# Reshaping a nanobody against a Roseburia PadR domain

The nanobody studied here covers a helical surface of its target, where leucines and aromatic rings lie among polar and charged side chains. That target is a transcription regulator PadR N-terminal domain-containing protein from unclassified Roseburia. All structures here are predicted, and every verdict on binding is computed from them rather than measured.

Target sequence: MSNQDTFKKGSVELLVLALLQESNLYGYQISQLVKERSGNILTIPEGSMYPTLYRLEDKGYISGEKRKIGKRLTRVYYHLEPAGKDYLKELLDSFYTVNKAIERVLNYDAAEQCKNAEGDSNE

Starting nanobody: QVQLQESGGGLVQAGGSLRLSCTTSGLTSSIKAYSWFRQAPGEEREFVGAITTIAGYTDYADSVKGRFTISRDNAKNTFYLQMNSLKTEDTAVYYCAAGRGILIGRESYYDYWGQGTQVTVSS

Residues are numbered sequentially along each chain, not by an antibody scheme. In the binder's CDR2 loop, Ile54, Ala55 and Tyr57 cover target Leu88, Lys89, Leu92, Asp93 and Tyr96, while binder Asp59 pairs with target Lys100. CDR3 meets target Phe95, Tyr96 and Glu103. Each mutant is made from the working design, the best one so far.

## 1. I54L/A55D/Y57N

Built from the starting nanobody, I54L/A55D/Y57N is predicted to be a far weaker binder. Originally, binder Ile54 and Ala55 rest against target Leu88 and its neighbours, while binder Tyr57 spans target Leu92 to Tyr96 and hydrogen-bonds to Asp93. The mutant cannot be placed reliably on the target. Altered branching, added charge or the missing ring could each be responsible, and none of the replacements is kept.

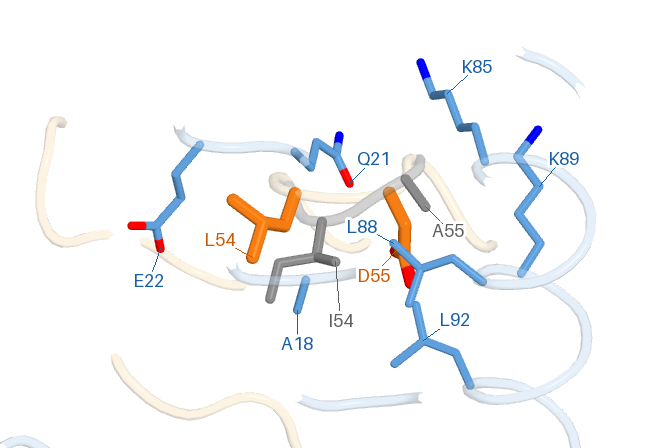
A55D and I54L are overlaid on the earlier pose, with old side chains gray, new ones orange, and target residues including Gln21, Leu88 and Leu92 blue. These views use one predicted model apiece and draw its polar contacts as dashes; the description keeps to bonds found in a majority of the models.

## 2. T52V

T52V is predicted to benefit binding relative to the working design. Binder Thr52 rests against target Tyr96, whereas valine only grazes it, so the contacts do not explain the gain. Exchanging a hydroxyl for a methyl may suit the nonpolar surroundings. Val52 joins the working design.

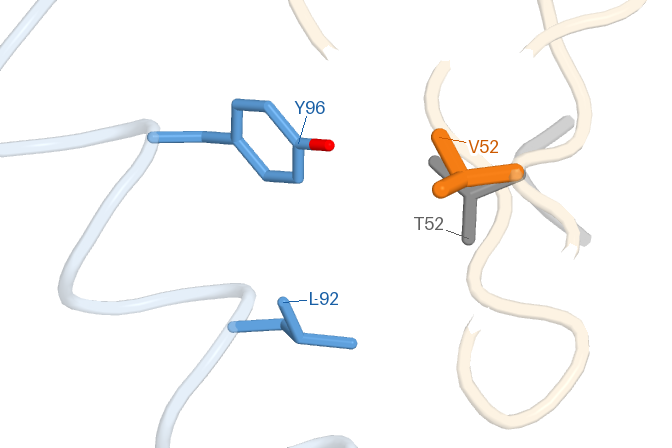
T52V is shown beside target Leu92 and Tyr96.

## 3. A55D

The binder bearing A55D is expected to hold the target far less well than the working design. Binder Ala55 nestles against target Lys85, Leu88 and Lys89, and its backbone hydrogen-bonds to target Gln21. With aspartate, no dependable binding arrangement emerges. The lysines might seem to invite an acid, but this spot is probably too enclosed for a carboxylate to stay hydrated. Ala55 stays.

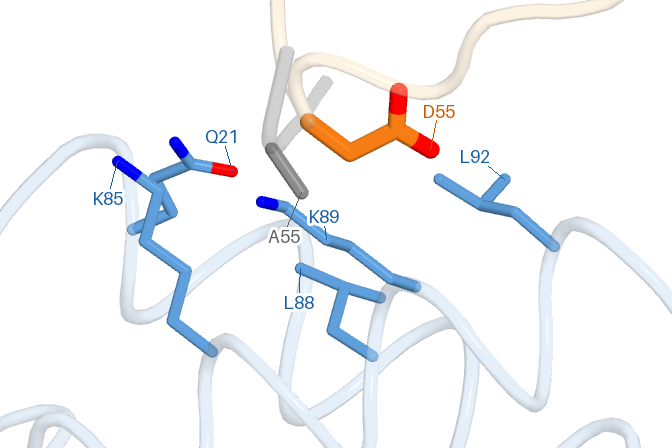
A55D is overlaid on the earlier pose near target Gln21, Lys85, Leu88 and Lys89.

## 4. A55F

Set against the working design, A55F comes out worse in predicted binding. The phenylalanine touches target Gln21 and Leu92, but gives up alanine's backbone hydrogen bond and its contacts with target Lys85, Leu88 and Lys89. Neighbouring binder Ile54 also loses its hold on the target leucines. The ring seems too bulky to let the loop settle, and it is not kept.

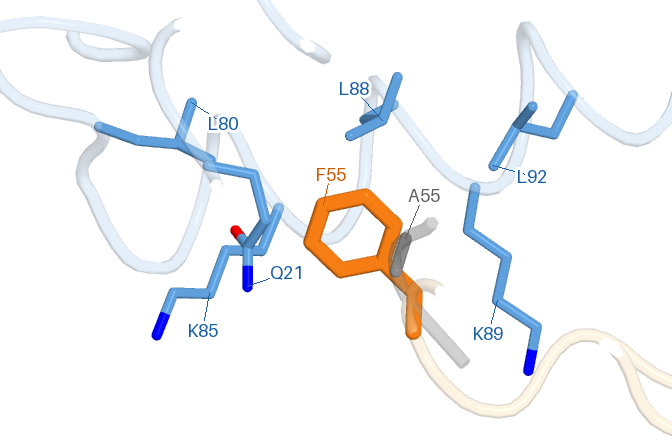
A55F is shown among target residues including Gln21, Leu88, Lys89 and Leu92.

## 5. I54E

Made from the working design, I54E is modelled as much the weaker binder. Binder Ile54 lies against target Leu88 and Leu92, and the glutamate mutant finds no convincing position on the target. Leucines offer a charge nothing in return for the water it must shed, which plausibly explains the loss. Ile54 remains.

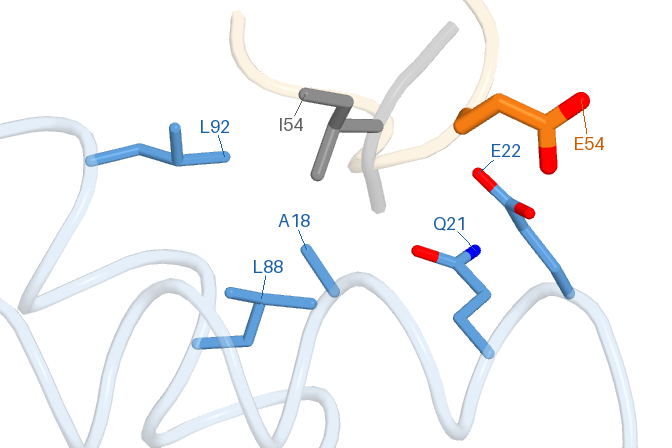
I54E is overlaid on the earlier pose near target Gln21, Glu22, Leu88 and Leu92.

## 6. I104M

I104M is predicted to be roughly neutral for binding relative to the working design. Methionine leans on target Tyr96 as isoleucine does, although binder Ile102 loses touch with target Phe95. Either hydrophobic side chain appears able to cover the tyrosine ring. With no clear gain, the replacement is set aside.

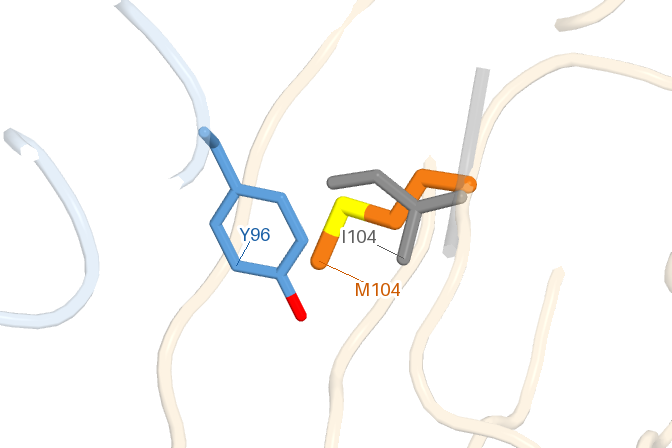
I104M is shown next to target Tyr96.

## 7. I102M

The binder carrying I102M is expected to stick less well than the working design. Its backbone hydrogen bond to target Tyr96 survives, but methionine loses isoleucine's contact with target Phe95. Elsewhere, binder Ile54 gains a contact with target Ala18. The branched, less flexible isoleucine may fit better, though the Phe95 contact cannot be the whole explanation, since I104M loses it without clear cost. Ile102 is retained.

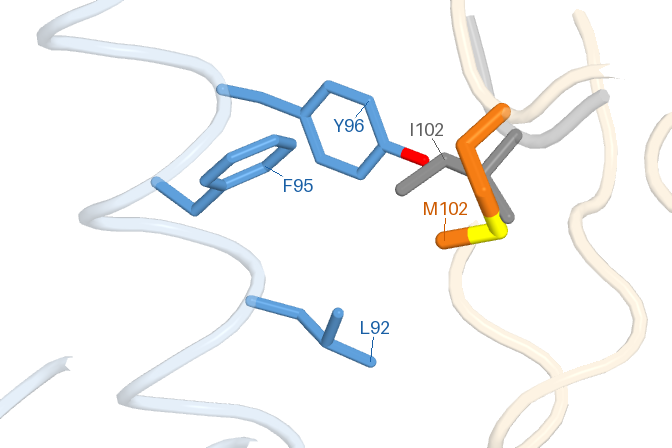
I102M is shown with target Leu92, Phe95 and Tyr96.

## 8. V52F/Y57F/I104V

Compared with the working design, V52F/Y57F/I104V is computed to bind far worse. The original binder residues all border target Tyr96, and the mutant has no trustworthy placement. Phe52 adds bulk, Phe57 lacks the hydroxyl for bonding to target Asp93, and Val104 has a shorter reach. Their effects cannot be separated, and all are dropped.

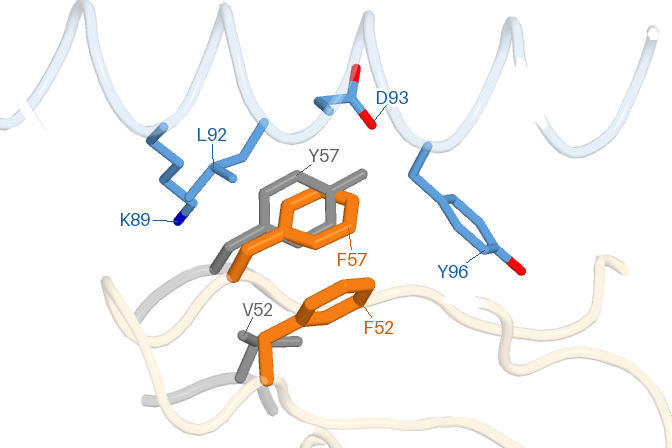
Y57F and V52F are shown with target Lys89, Leu92, Asp93 and Tyr96.

## 9. I104Y

Built from the working design, I104Y is predicted to be the stronger binder. Tyrosine preserves the contact with target Tyr96 and adds a hydrogen bond to target Lys100, while binder Tyr109 loses its bond to target Glu103. The advantage probably comes from combining a broad ring with a hydroxyl, which neither isoleucine nor methionine offers. Tyr104 is carried forward.

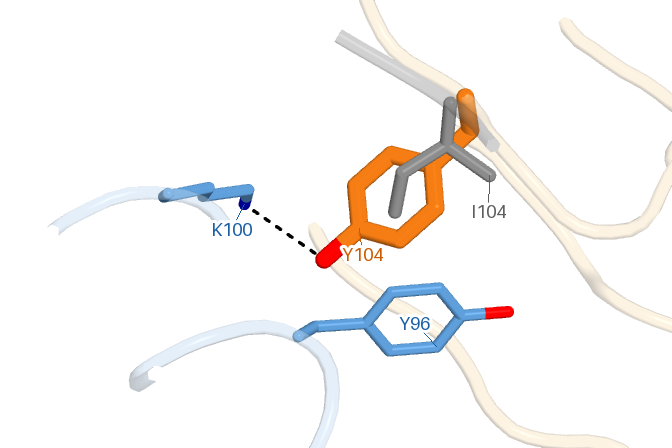
I104Y is shown with target Tyr96 and Lys100.

## 10. Y57W

Y57W is predicted to be detrimental to binding relative to the working design. Like tyrosine, tryptophan lies against target Leu92, Asp93 and Tyr96, and it also reaches Lys89. However, the hydrogen bond to target Asp93 disappears. Extra surface apparently does not make up for a well-placed hydroxyl, so binder Tyr57 stays.

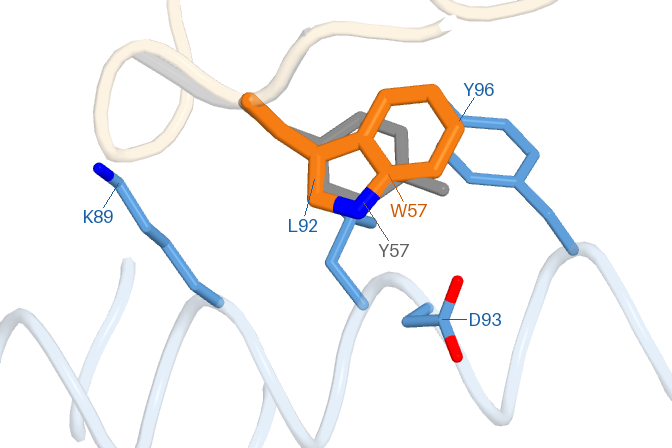
Y57W is shown beside target Lys89, Leu92, Asp93 and Tyr96.

## 11. G56D

The binder bearing G56D is expected to stick about as well as the working design. Binder Gly56 only brushes target Lys89, whereas aspartate forms a salt bridge with target Lys85. Surface ion pairs often yield little, because water already satisfies both charges, and that may be the case here. The working design is unchanged.

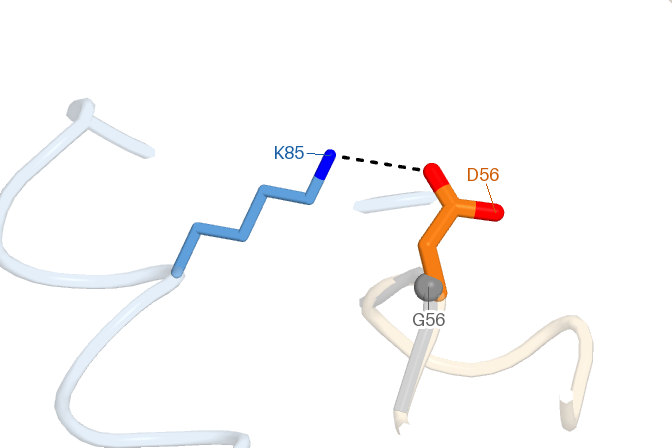
G56D is shown next to target Lys85.

## 12. I54S

Against the working design, I54S comes out far worse in predicted binding. Isoleucine covers target Leu88 and Leu92, but the serine mutant cannot be positioned with any certainty. Since small, uncharged serine fails as glutamate does, the shared problem is probably the loss of hydrophobic bulk. Binder Ile54 is kept.

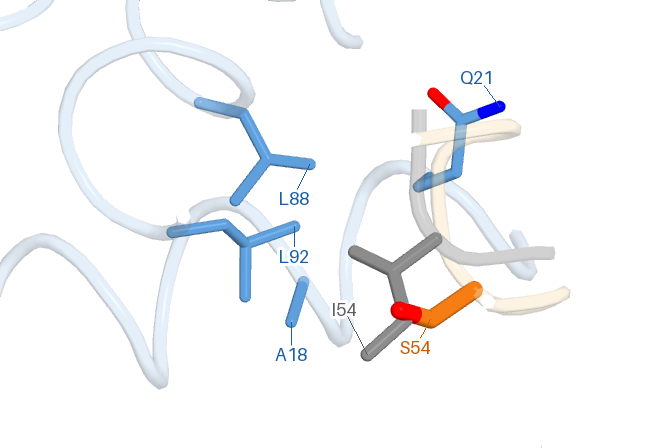
I54S is shown with target Ala18, Gln21, Leu88 and Leu92.

## 13. T53V/G56D/G105D

Made from the working design, T53V/G56D/G105D is modelled as the stronger binder. Binder Val53 keeps threonine's backbone hydrogen bond to target Gln21. Binder Asp56 again pairs with target Lys85, which binder Ala55 no longer touches. At binder position 105, where glycine makes no lasting contact, aspartate forms a salt bridge with target Lys100.

Better charge matching with the target's lysines is a plausible reason for the gain. G56D alone is about neutral, so the other replacements probably contribute, but neither is tested separately. All three enter the working design.

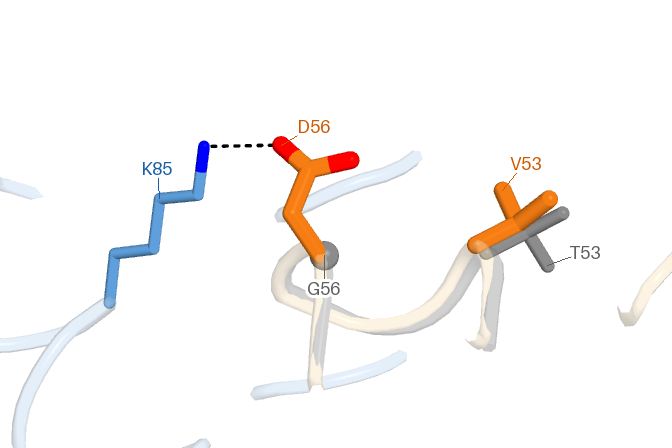
G56D and T53V are shown with target Lys85.

## 14. V53T/I54T/Y57L

V53T/I54T/Y57L is predicted to be highly detrimental to binding relative to the working design, and it yields no reliable complex. V53T merely restores a residue that earlier designs tolerate, so suspicion falls on the others. Binder Thr54 puts a hydroxyl where isoleucine meets the target leucines, and binder Leu57 lacks both the ring that touches target Tyr96 and the hydroxyl that bonds to Asp93. None is kept.

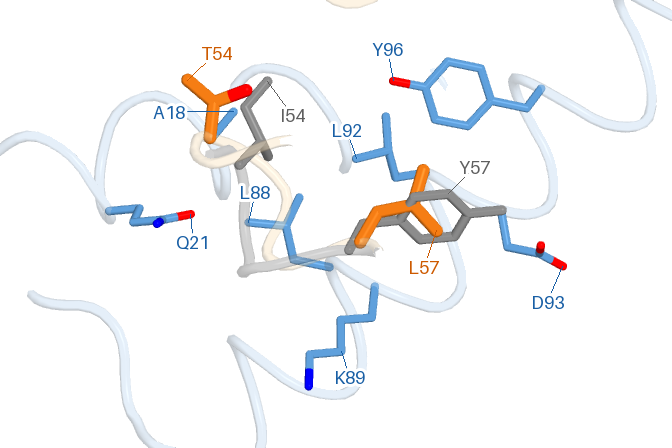
Y57L and I54T are overlaid on the earlier pose near target Leu88, Leu92, Asp93 and Tyr96.

## 15. A55W/Y104M/D105W

The binder carrying A55W/Y104M/D105W is expected to hold on far less well than the working design, and it shifts on the target. Binder Trp55 touches target Ala18, Gln21 and Leu92, abandoning Leu88 and Lys89. The backbone bonds from binder positions 53 and 55 to target Gln21 vanish, and binder Ile54 leaves the target leucines for Glu22. This resembles A55F and suggests crowding.

In CDR3, Met104 still touches target Tyr96 but loses the hydrogen bond to target Lys100. Binder Trp105 trades the salt bridge for contacts with target Tyr96, Asn99, Lys100 and Glu103, including a hydrogen bond to the last. Binder Tyr57 reaches target Lys89, and binder Tyr109 regains its bond to target Glu103. These additions apparently cannot offset the losses, though no one replacement can be blamed. The mutant is discarded.

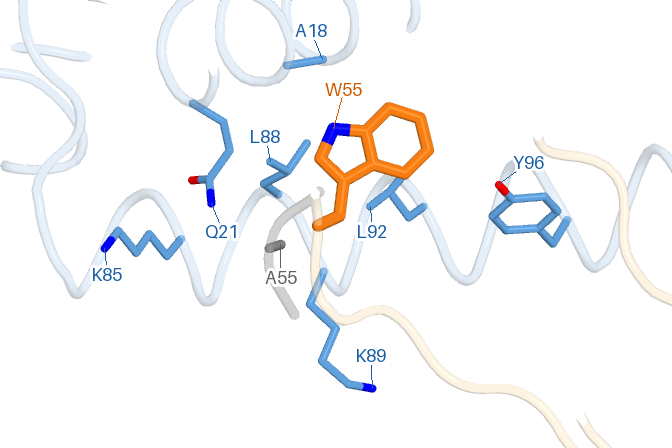
A55W is shown among target residues including Ala18, Gln21, Leu88 and Leu92.

## 16. I54F/Y57K/L103R

Compared with the working design, I54F/Y57K/L103R is computed to bind far worse, with no credible bound arrangement. Binder Phe54 may be too large for isoleucine's place against target Leu88 and Leu92. Binder Lys57 could in principle pair with target Asp93, but lacks tyrosine's flat ring. Binder Arg103 adds charge where leucine only skims target Tyr96. The causes remain entangled, and the working design stands.

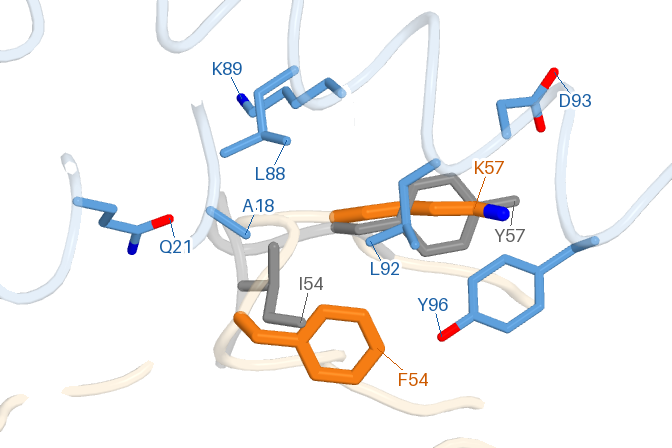
Y57K and I54F are overlaid on the earlier pose near target Leu88, Leu92, Asp93 and Tyr96.

## What this target wants from a binder

The best design overall carries T52V/T53V/G56D/I104Y/G105D. It is predicted to bind far better than the starting nanobody, with a confidently modelled interface.

Final nanobody: QVQLQESGGGLVQAGGSLRLSCTTSGLTSSIKAYSWFRQAPGEEREFVGAIVVIADYTDYADSVKGRFTISRDNAKNTFYLQMNSLKTEDTAVYYCAAGRGILYDRESYYDYWGQGTQVTVSS

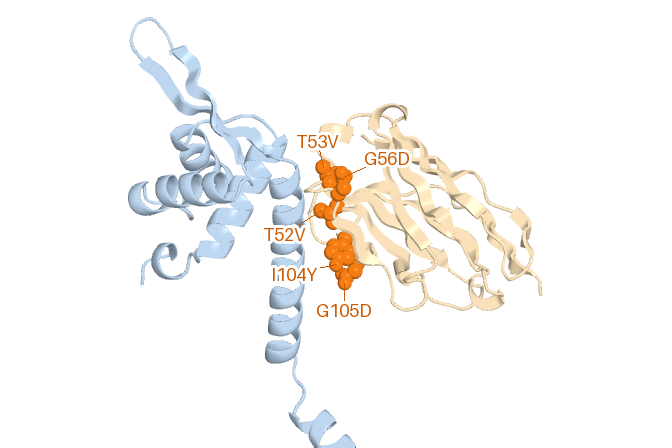
The whole final complex is shown with the target pale blue, the binder pale orange and the side chains that differ from the start as orange spheres.

The predictions favor a closely fitted CDR2. This means hydrophobic Ile54 against target Leu88 and Leu92, small Ala55 so that the backbone can reach target Gln21, and Tyr57, with its ring on target Leu92 and Tyr96 and its hydroxyl at Asp93. Valine is preferred to threonine at binder position 52.

In CDR3, they favor Ile102 beside target Phe95, and Tyr104 linking target Tyr96 and Lys100. Around this core, binder Asp56 pairs with target Lys85, binder Asp59 and Asp105 with target Lys100, and binder Arg106 with target Glu103, although an added salt bridge need not help by itself.

The predictions argue against polar side chains at binder position 54, an acid or a bulky ring at 55, methionine at 102, and giving up tyrosine at 57. Every predicted gain leaves Ile54, Ala55 and Tyr57 in place and adjusts the positions around them.